# Antibody substitutions against the protein Q0ATU2

One lysine stands out on the target, UniProt Q0ATU2: it projects from a helix and meets two aspartates and three aromatic side chains of the starting antibody Fv.

Target sequence: MLDKKARIRTSREYRNVFEKGKRLSGRFLIIYYVENALDNNRFGFITNKKIGMAVIRNRIKRQLRAIVREYQGQVKNKHDIVLVARAGIGKSSFEGMEKDYIAIMKKAGLFARNANKID

Starting binder: VH: QVQLVQSGAEVKKPGASVKVSCKASGYTFTSYDINWVRQATGQGLEWMGWMNPDTGDTGYAQKFQGRVTMTRNTSISTAYMELSSLRSEDTAVYYCARDLGYDSGEFYFDYWGQGTTVTVSS VL: QSVLTQPPSVSAAPGQKVTISCSGSSSNIGSNYVSWYQQLPGTAPKLLIYDNNKRPSGIPDRFSGSKSGTSATLGITGLQTGDEADYYCGTWDSSLSAGYVFGGGTKLTVL

Predicted starting complex, target first:
């Protein structure tokens, strides 16, 4: 689970990332990211209603939170990062989402060290 | 079956630009990034950048920032690399290559184009 | 000035084995999986090893890869004259500007 300090919580915080941040897309995910003025990273998660029913959207959010938690120690500090699920994500596996996340985070330059799975 | 076929050799003068094409076949073009790699005569491989053909997103090596533009035309499954303000040091073979990062979370290039020789001479 | 350091050349007789080293840092080899590419004279590079030690279909098992710490090694056994080529390691680098990096290349001569 992500610490409360590691969560994007307010509409203003989300809006700042979308308006001021950079954007990169993978196969299943889009990330928006911007430097923050904190000592830590914050993560936000968005699933659009086009992805499916609330049960499906909530499952995807839980899976994405688990992926982010697994790799959060490798993420460069001082970033606000919003993960947006793409329409095709409902057909992906957990492993497929995980590989997509790793790829786009590397391409965004957001992984600092040991970008492989934590053993 | 996967094939990347590049445009033919180019001879350019210093200060000009060159645009190399890379036509993909045998897979879904928008599913994988295209990278560009160059190699000067008798030298090693030099990575230039990646381009996402689905979105047009790019990431360029710092050395080429401001001089390189990577684009695509998805209707003909073709990637492009344009290098401007050419100098003699840009004389090289330019390769396109497909990366499998989205499948694996690691980057490597499983298929390469045949290469395009660009000669910059006065 | 390659980020990954390889010996400029290696040589051995047919039937023997060689190893080719690739030395990097914590931001590249230490944090990412390593791939190896073979470039036969006058041709484009070809993927030889991915994910440190895996072979694509069609690559014989006399080619092997390994990684330890910030170093990677390509092993070639049962050397053939057709193995004469340039060999490059490659990996992602997460330092300064994130991007892909290659070693300087190793010329293998089979004598």
């Amino acid at each position: 689970m992500l610490d409360k300090k590691a969560r994007i919580r307010t509409s203003r915080e989300y809006r700042n990332v979308f308006e001021k941040g950079k954007r990169l897309s993978g196969r299943f995910l889009i990330i928006y990211y911007v430097e923050n003025a904190l000592d830590n990273n914050r993560f936000g998660f968005i699933t659009n209603k086009k992805i499916g029913m609330a049960v499906i959207r909530n499952r995807i959010k839980r899976q994405l939170r688990a992926i982010v938690r697994e790799y959060q120690g490798q993420v460069k500090n001082k970033h606000d990062i919003v993960l947006v699920a793409r329409a095709g994500i409902g057909k992906s596996s957990f492993e497929g989402m995980e590989k997509d996340y790793i790829a786009i985070m590397k391409k965004a330059g957001l992984f600092a060290r040991n970008a492989n799975k934590i053993d | 079956q996967v094939q990347l076929v590049q445009s033919g050799a180019e001879v350019k003068k210093p200060g000009a630009s060159v645009k190399v094409s890379c036509k993909a076949s045998g897979y879904t073009f928008t599913s994988y990034d295209i990278n560009w790699v160059r190699q000067a005569t008798g030298q090693g491989l030099e990575w230039m950048g990646w381009m996402n053909p689905d979105t047009g997103d790019t990431g360029y090596a710092q050395k080429f920032q401001g001089r390189v533009t990577m684009t695509r035309n998805t209707s003909i499954s073709t990637a492009y690399m344009e290098l401007s303000s050419l100098r003699s040091e840009d004389t090289a073979v330019y390769y396109c290559a497909r990366d499998l990062g989205y499948d694996s979370g690691e980057f490597y290039f499983d298929y390469w184009g045949q290469g395009t020789t660009v000669t910059v001479s006065s | 000035q390659s980020v990954l350091t390889q010996p400029p050349s290696v040589s051995a007789a047919p039937g023997q084995k060689v190893t080719i080293s690739c030395s990097g840092s914590s931001s590249n080899i230490g944090s990412n999986y390593v791939s190896w590419y073979q470039q036969l004279p006058g041709t484009a590079p070809k993927l030889l090893i991915y994910d440190n030690n895996k072979r694509p279909s069609g690559i014989p098992d006399r080619f092997s890869g390994s990684k330890s710490g910030t170093s990677a090694t390509l092993g070639i056994t049962g050397l053939q004259t057709g193995d004469e080529a340039d060999y490059y390691c490659g990996t992602w680098d997460s330092s300064l500007s994130a991007g892909y990096v290659f070693g300087g290349g190793t010329k293998l001569t089979v004598l």

All structures and outcomes here are computed, not measured. Binder residues are marked VH or VL and numbered sequentially along each chain, not by an antibody scheme.

That lysine is target Lys107. Around it lie target Lys106, a strand from Arg23 to Ser25, and loops bearing Arg27, Arg86 and Arg113. The starting binder is the first running best.

## Round 1: VH N35S and T55S

Do these substitutions undermine what the running best does well?

Prediction: Yes, severely, and both are dropped.

VH Asn35 in CDR-H1 has no lasting target contact, and VH Thr55 in CDR-H2 only grazes target Arg23 and Ser25. The variant cannot be placed reliably on the target, which such sparse contacts do not explain.

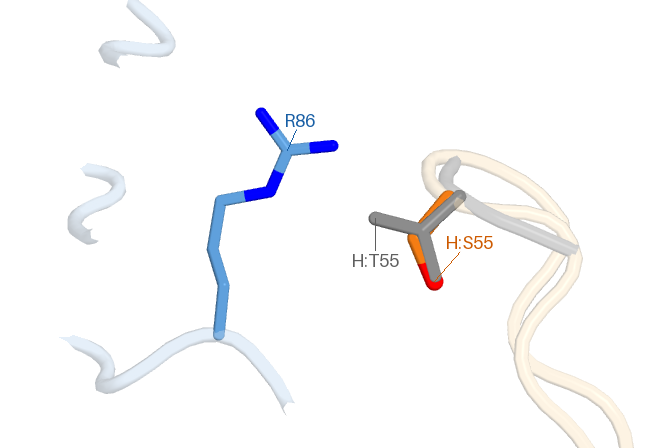
VH T55S near target Arg86, with the earlier binder overlaid on the new pose (old side chain gray, new orange, target blue). The close-ups each come from a single predicted structure, whose polar contacts are dashed; the text goes by what most predictions agree on, which may be fewer bonds.

## Round 2: VH T55S and D57H

Is this variant a better binder, a worse one, or equivalent?

Prediction: Slightly worse, so the starting binder stays.

VH Asp57 in CDR-H2 rests against target Leu24 and hydrogen-bonds to the Ser25 backbone. Histidine lies against target Arg23 and Leu24 but lacks that bond, a possible source of the loss. VH Ser55 merely brushes target Ser25.

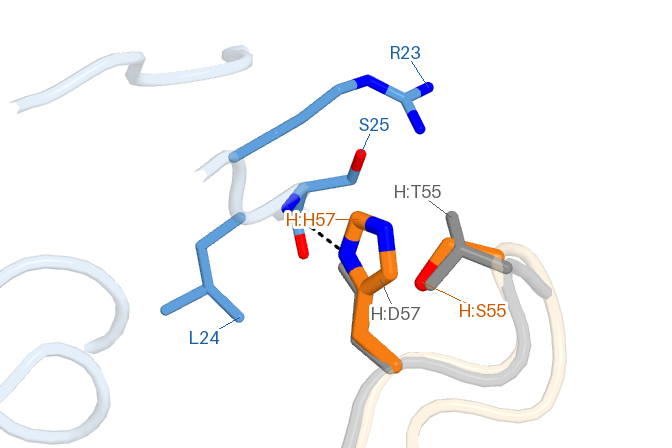
VH D57H and T55S beside target Arg23, Leu24 and Ser25.

## Round 3: VH T55S and Y102F

Does this pair cost any binding?

Prediction: Yes, a great deal, and neither is kept.

VH Tyr102 in CDR-H3 sits against target Gly26 and Ala103, whereas the variant has no dependable pose. Since VH Ser55 allows a pose in round 2, suspicion falls on the missing tyrosine hydroxyl, although no hydrogen bond to the target accounts for this.

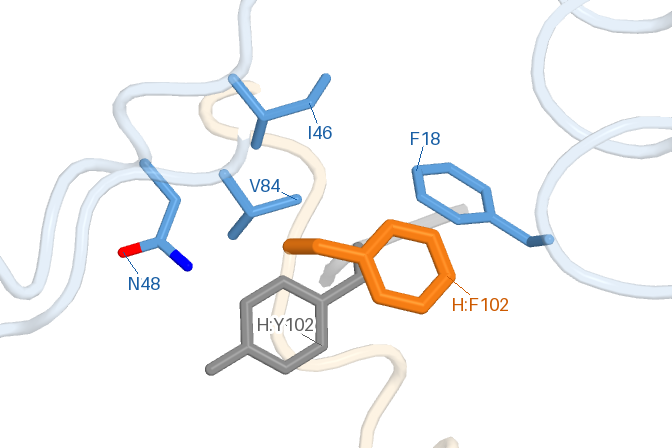
VH Y102F with target Phe18, Ile46, Asn48 and Val84, the earlier binder overlaid on the new pose.

## Round 4: VH T55S and VL S94T

Do these substitutions undermine the running best?

Prediction: No, they build on it, and both carry forward.

VL Ser94 in CDR-L3 skims target Lys76, Phe111 and Ala112; threonine hydrogen-bonds to the Ala112 backbone. Its extra methyl may help orient the hydroxyl. VH Ser55 keeps the same faint contacts as before, but neither substitution is tested alone.

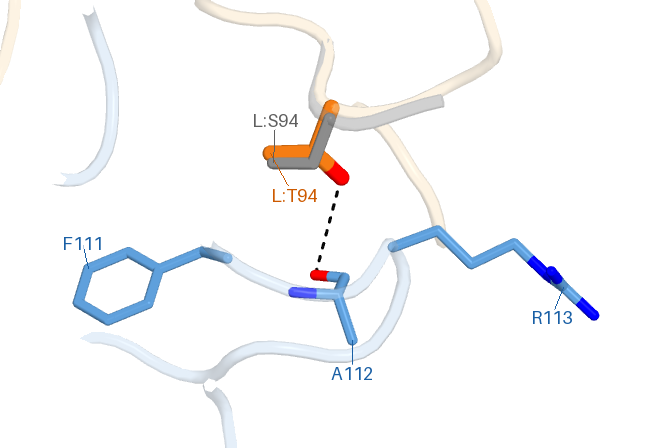
VL S94T beside target Phe111, Ala112 and Arg113.

## Round 5: VH Y32W and VL T94S

Better binder, worse binder, or equivalent?

Prediction: Worse, leaving the running best unchanged.

VH Tyr32 in CDR-H1 hardly reaches target Arg27, while tryptophan presses against it. However, the VH Ser31 backbone loses its hydrogen bond to that arginine, and VL Ser94 lacks the bond to target Ala112. The added packing apparently fails to compensate.

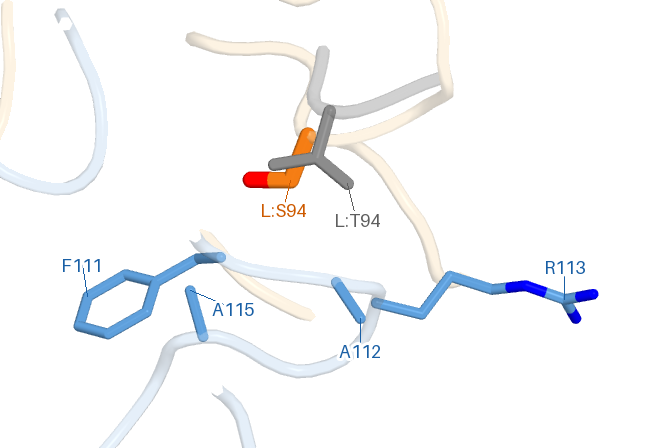
VL T94S beside target Phe111, Ala112, Arg113 and Ala115.

## Round 6: VH G59S and VL T94S

Is any binding lost with this pair?

Prediction: No, binding roughly holds, but without a gain neither is kept.

VH position 59 in CDR-H2 makes no stable target contact either way. VL Ser94 again gives up the bond to target Ala112. That bond therefore looks dispensable, making tryptophan the likelier problem in round 5.

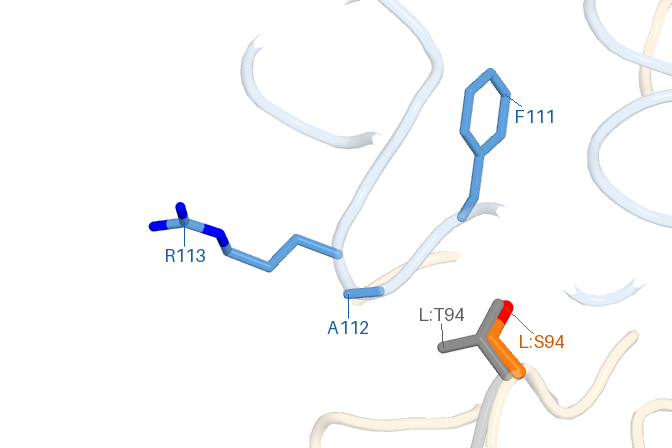
VL T94S with target Phe111, Ala112 and Arg113.

## Round 7: VH N52H and VL T94S

Does this combination undermine the running best?

Prediction: Yes, badly, and it is discarded.

VH Asn52 in CDR-H2 hydrogen-bonds to the target Ser25 backbone; after the substitutions, no reliable pose emerges. With VL T94S tolerated in round 6, the likely cause is a histidine ring fitting poorly where a compact amide meets the strand.

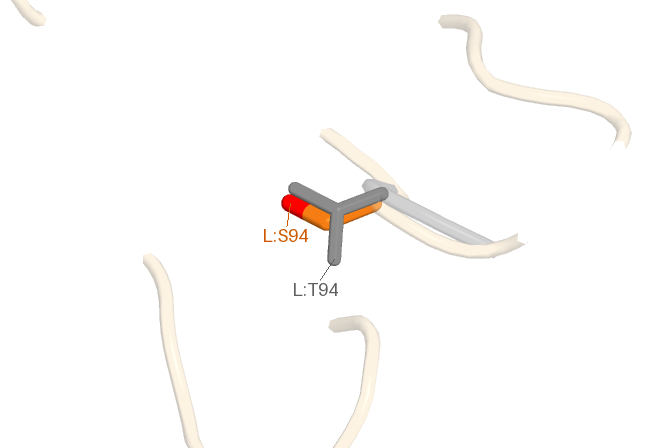
VL T94S, with the earlier binder overlaid on the new pose and no target residue near enough to draw.

## Round 8: VH L100V, VL S31Y and VL T94D

Is the result better, worse, or equivalent?

Prediction: Far worse, so all three are dropped.

Beforehand, VH Leu100 in CDR-H3 has no consistent target contact, VL Ser31 in CDR-L1 rests on target Asn114, and VL Thr94 bonds to target Ala112. The variant's placement is too uncertain to read contacts or blame one substitution.

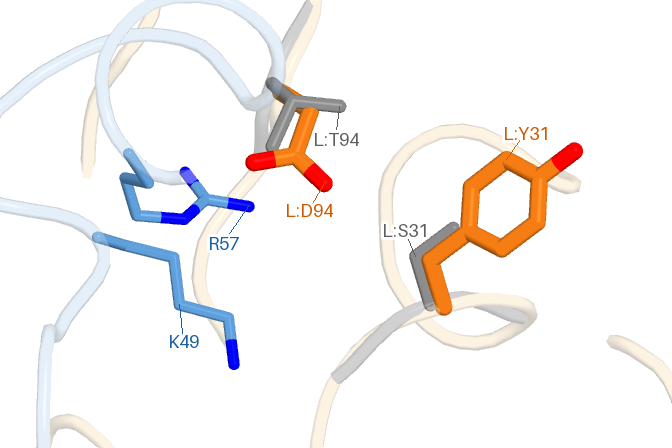
VL T94D and S31Y with target Lys49 and Arg57, the earlier binder overlaid on the new pose.

## Round 9: VH L100S with VL N32D, T94S and L96Y

Do these four substitutions cost any binding?

Prediction: No, binding improves slightly, making this the running best.

In CDR-L1, VL Asp32 turns a hydrogen bond with target Lys106 into a salt bridge, a plausible benefit on this positively charged surface. VL Ser94 exchanges the bond to target Ala112 for one to the Arg113 backbone, and also lies against that residue. VL Tyr96 in CDR-L3 newly grazes target Lys76, while VH position 100 still lacks a regular partner. The gain belongs to the set.

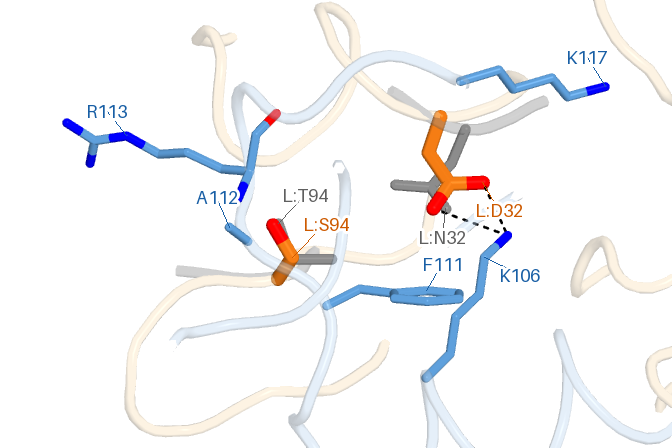
VL T94S and N32D with target Lys106, Phe111, Ala112, Arg113 and Lys117.

## Round 10: VH S31G

Does glycine here undermine the running best?

Prediction: No, it keeps pace, though serine stays.

This CDR-H1 position bonds to target Arg27 through its backbone, which glycine preserves. Other changes appear to balance: VL Ser26 engages target Arg113, while VH Asp57 releases target Arg23 and Leu24, and VH Gly105 loses its bond to target Lys106.

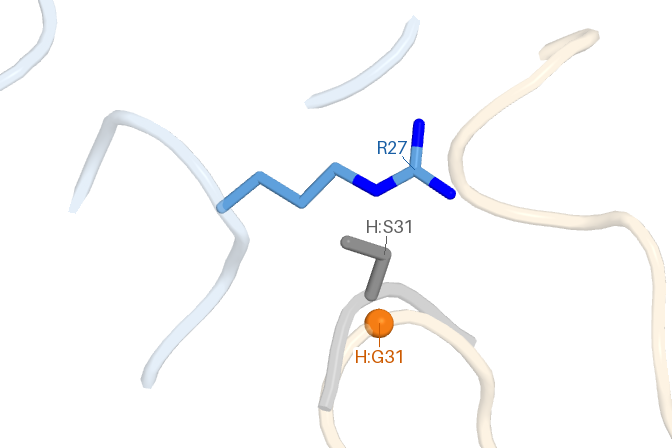
VH S31G beside target Arg27.

## Round 11: VL Y96L

Is restoring leucine better, worse, or equivalent?

Prediction: About equivalent, and tyrosine is retained.

Leucine gives up the glancing contact with target Lys76. Elsewhere, contacts with target Asn114 and Lys117 appear, and VH Asp57 leaves target Leu24. VL Tyr96 thus seems to contribute little to the gain in round 9.

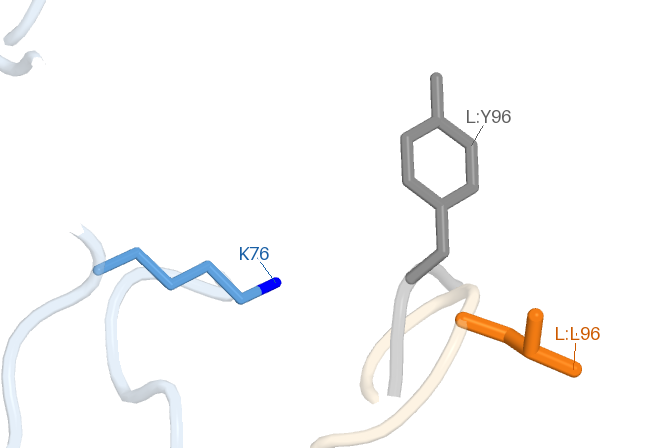
VL Y96L beside target Lys76.

## Round 12: VL S31Y and Y33S

Does this CDR-L1 pair cost any binding?

Prediction: No, it gains binding and joins the running best.

VL Ser31 lies against target Arg113 alone. Tyrosine spreads across target Gln74, Phe111, Ala112 and Arg113 and hydrogen-bonds to Gln74. VL position 33 has no persistent contact before or after. The broad ring probably helps, but it is not tested alone, and its presence in round 8 shows that context matters.

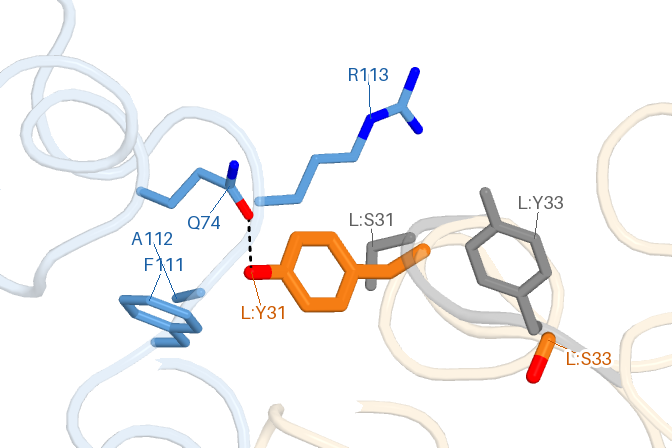
VL S31Y and Y33S with target Gln74, Phe111, Ala112 and Arg113.

## Round 13: VH G105V

Does valine in CDR-H3 undermine the running best?

Prediction: Yes, greatly, so glycine stays.

Valine keeps the backbone bond to target Lys106 and adds packing against target Lys99 and Ile102. Despite further new contacts elsewhere, target Arg27 loses its bond to VH Ser31 and its salt bridge to VH Asp103, and VH Phe107 leaves target Ala103. A branched side chain may distort a loop shape that glycine permits.

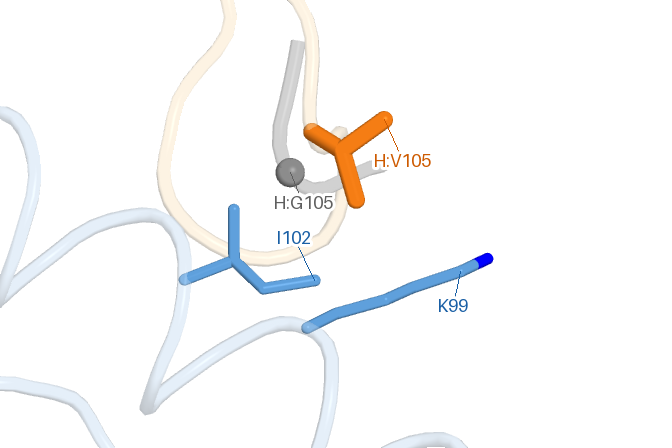
VH G105V beside target Lys99 and Ile102.

## Round 14: VH W50Y

Does tyrosine make a better, worse, or equivalent binder?

Prediction: Roughly equivalent, and tryptophan remains.

VH Trp50 in CDR-H2 lies against target Leu24 and Lys107. Tyrosine loses the leucine contact but still meets the lysine and hydrogen-bonds to its backbone. VH Tyr102 and VL Trp92 also gain bonds to the target backbone, so polar contacts may offset the smaller ring.

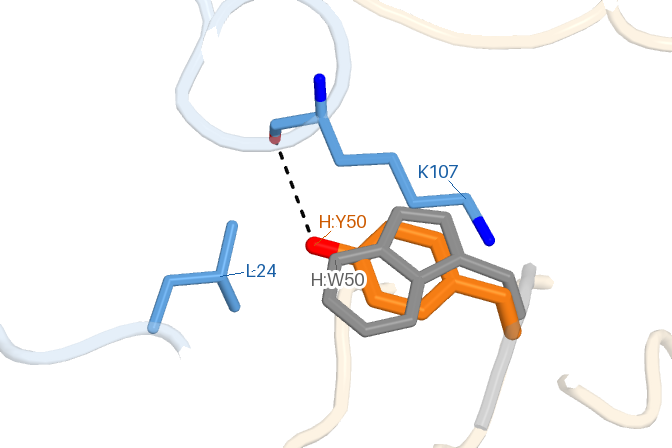
VH W50Y beside target Leu24 and Lys107.

## The resulting design

The overall best comes from round 12 and is predicted to bind far better than the start. It carries VH T55S and L100S with VL S31Y, N32D, Y33S and L96Y.

Final binder: VH: QVQLVQSGAEVKKPGASVKVSCKASGYTFTSYDINWVRQATGQGLEWMGWMNPDSGDTGYAQKFQGRVTMTRNTSISTAYMELSSLRSEDTAVYYCARDSGYDSGEFYFDYWGQGTTVTVSS VL: QSVLTQPPSVSAAPGQKVTISCSGSSSNIGYDSVSWYQQLPGTAPKLLIYDNNKRPSGIPDRFSGSKSGTSATLGITGLQTGDEADYYCGTWDSSYSAGYVFGGGTKLTVL

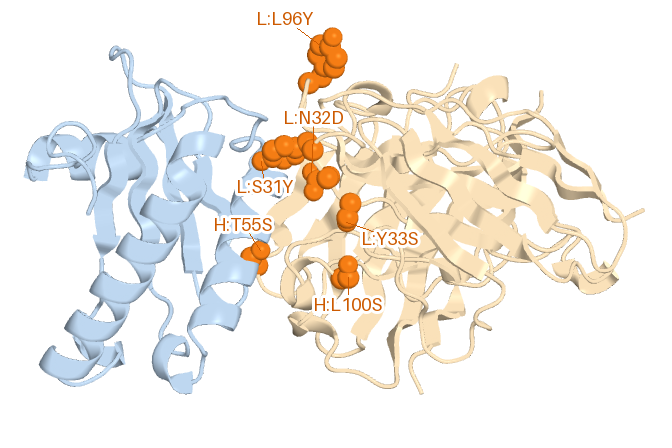
The whole final complex, with the target pale blue, the binder pale orange and side chains that differ from the start as orange spheres.

## What this target wants

The predictions favor acidic side chains facing the target's positive charges: VH Asp33 and Asp99 at target Lys107, VH Glu106 and VL Asp32 at target Lys106, and VH Asp54, Asp57 and Asp103 at target Arg86, Arg23 and Arg27, respectively.

They also favor aromatic packing. VH Phe107 and VL Trp92 cover both lysines, VH position 50 accepts tryptophan or tyrosine, and VL Tyr31, paired with VL Ser33, reaches target Gln74 and the Phe111 to Arg113 loop.

The predictions argue against valine at VH Gly105 and, less certainly because other substitutions accompany them, against VH N35S, Y32W, N52H, D57H and Y102F. Extra packing looks like a poor trade when it disturbs polar contacts to target Arg27 or the Ser25 backbone.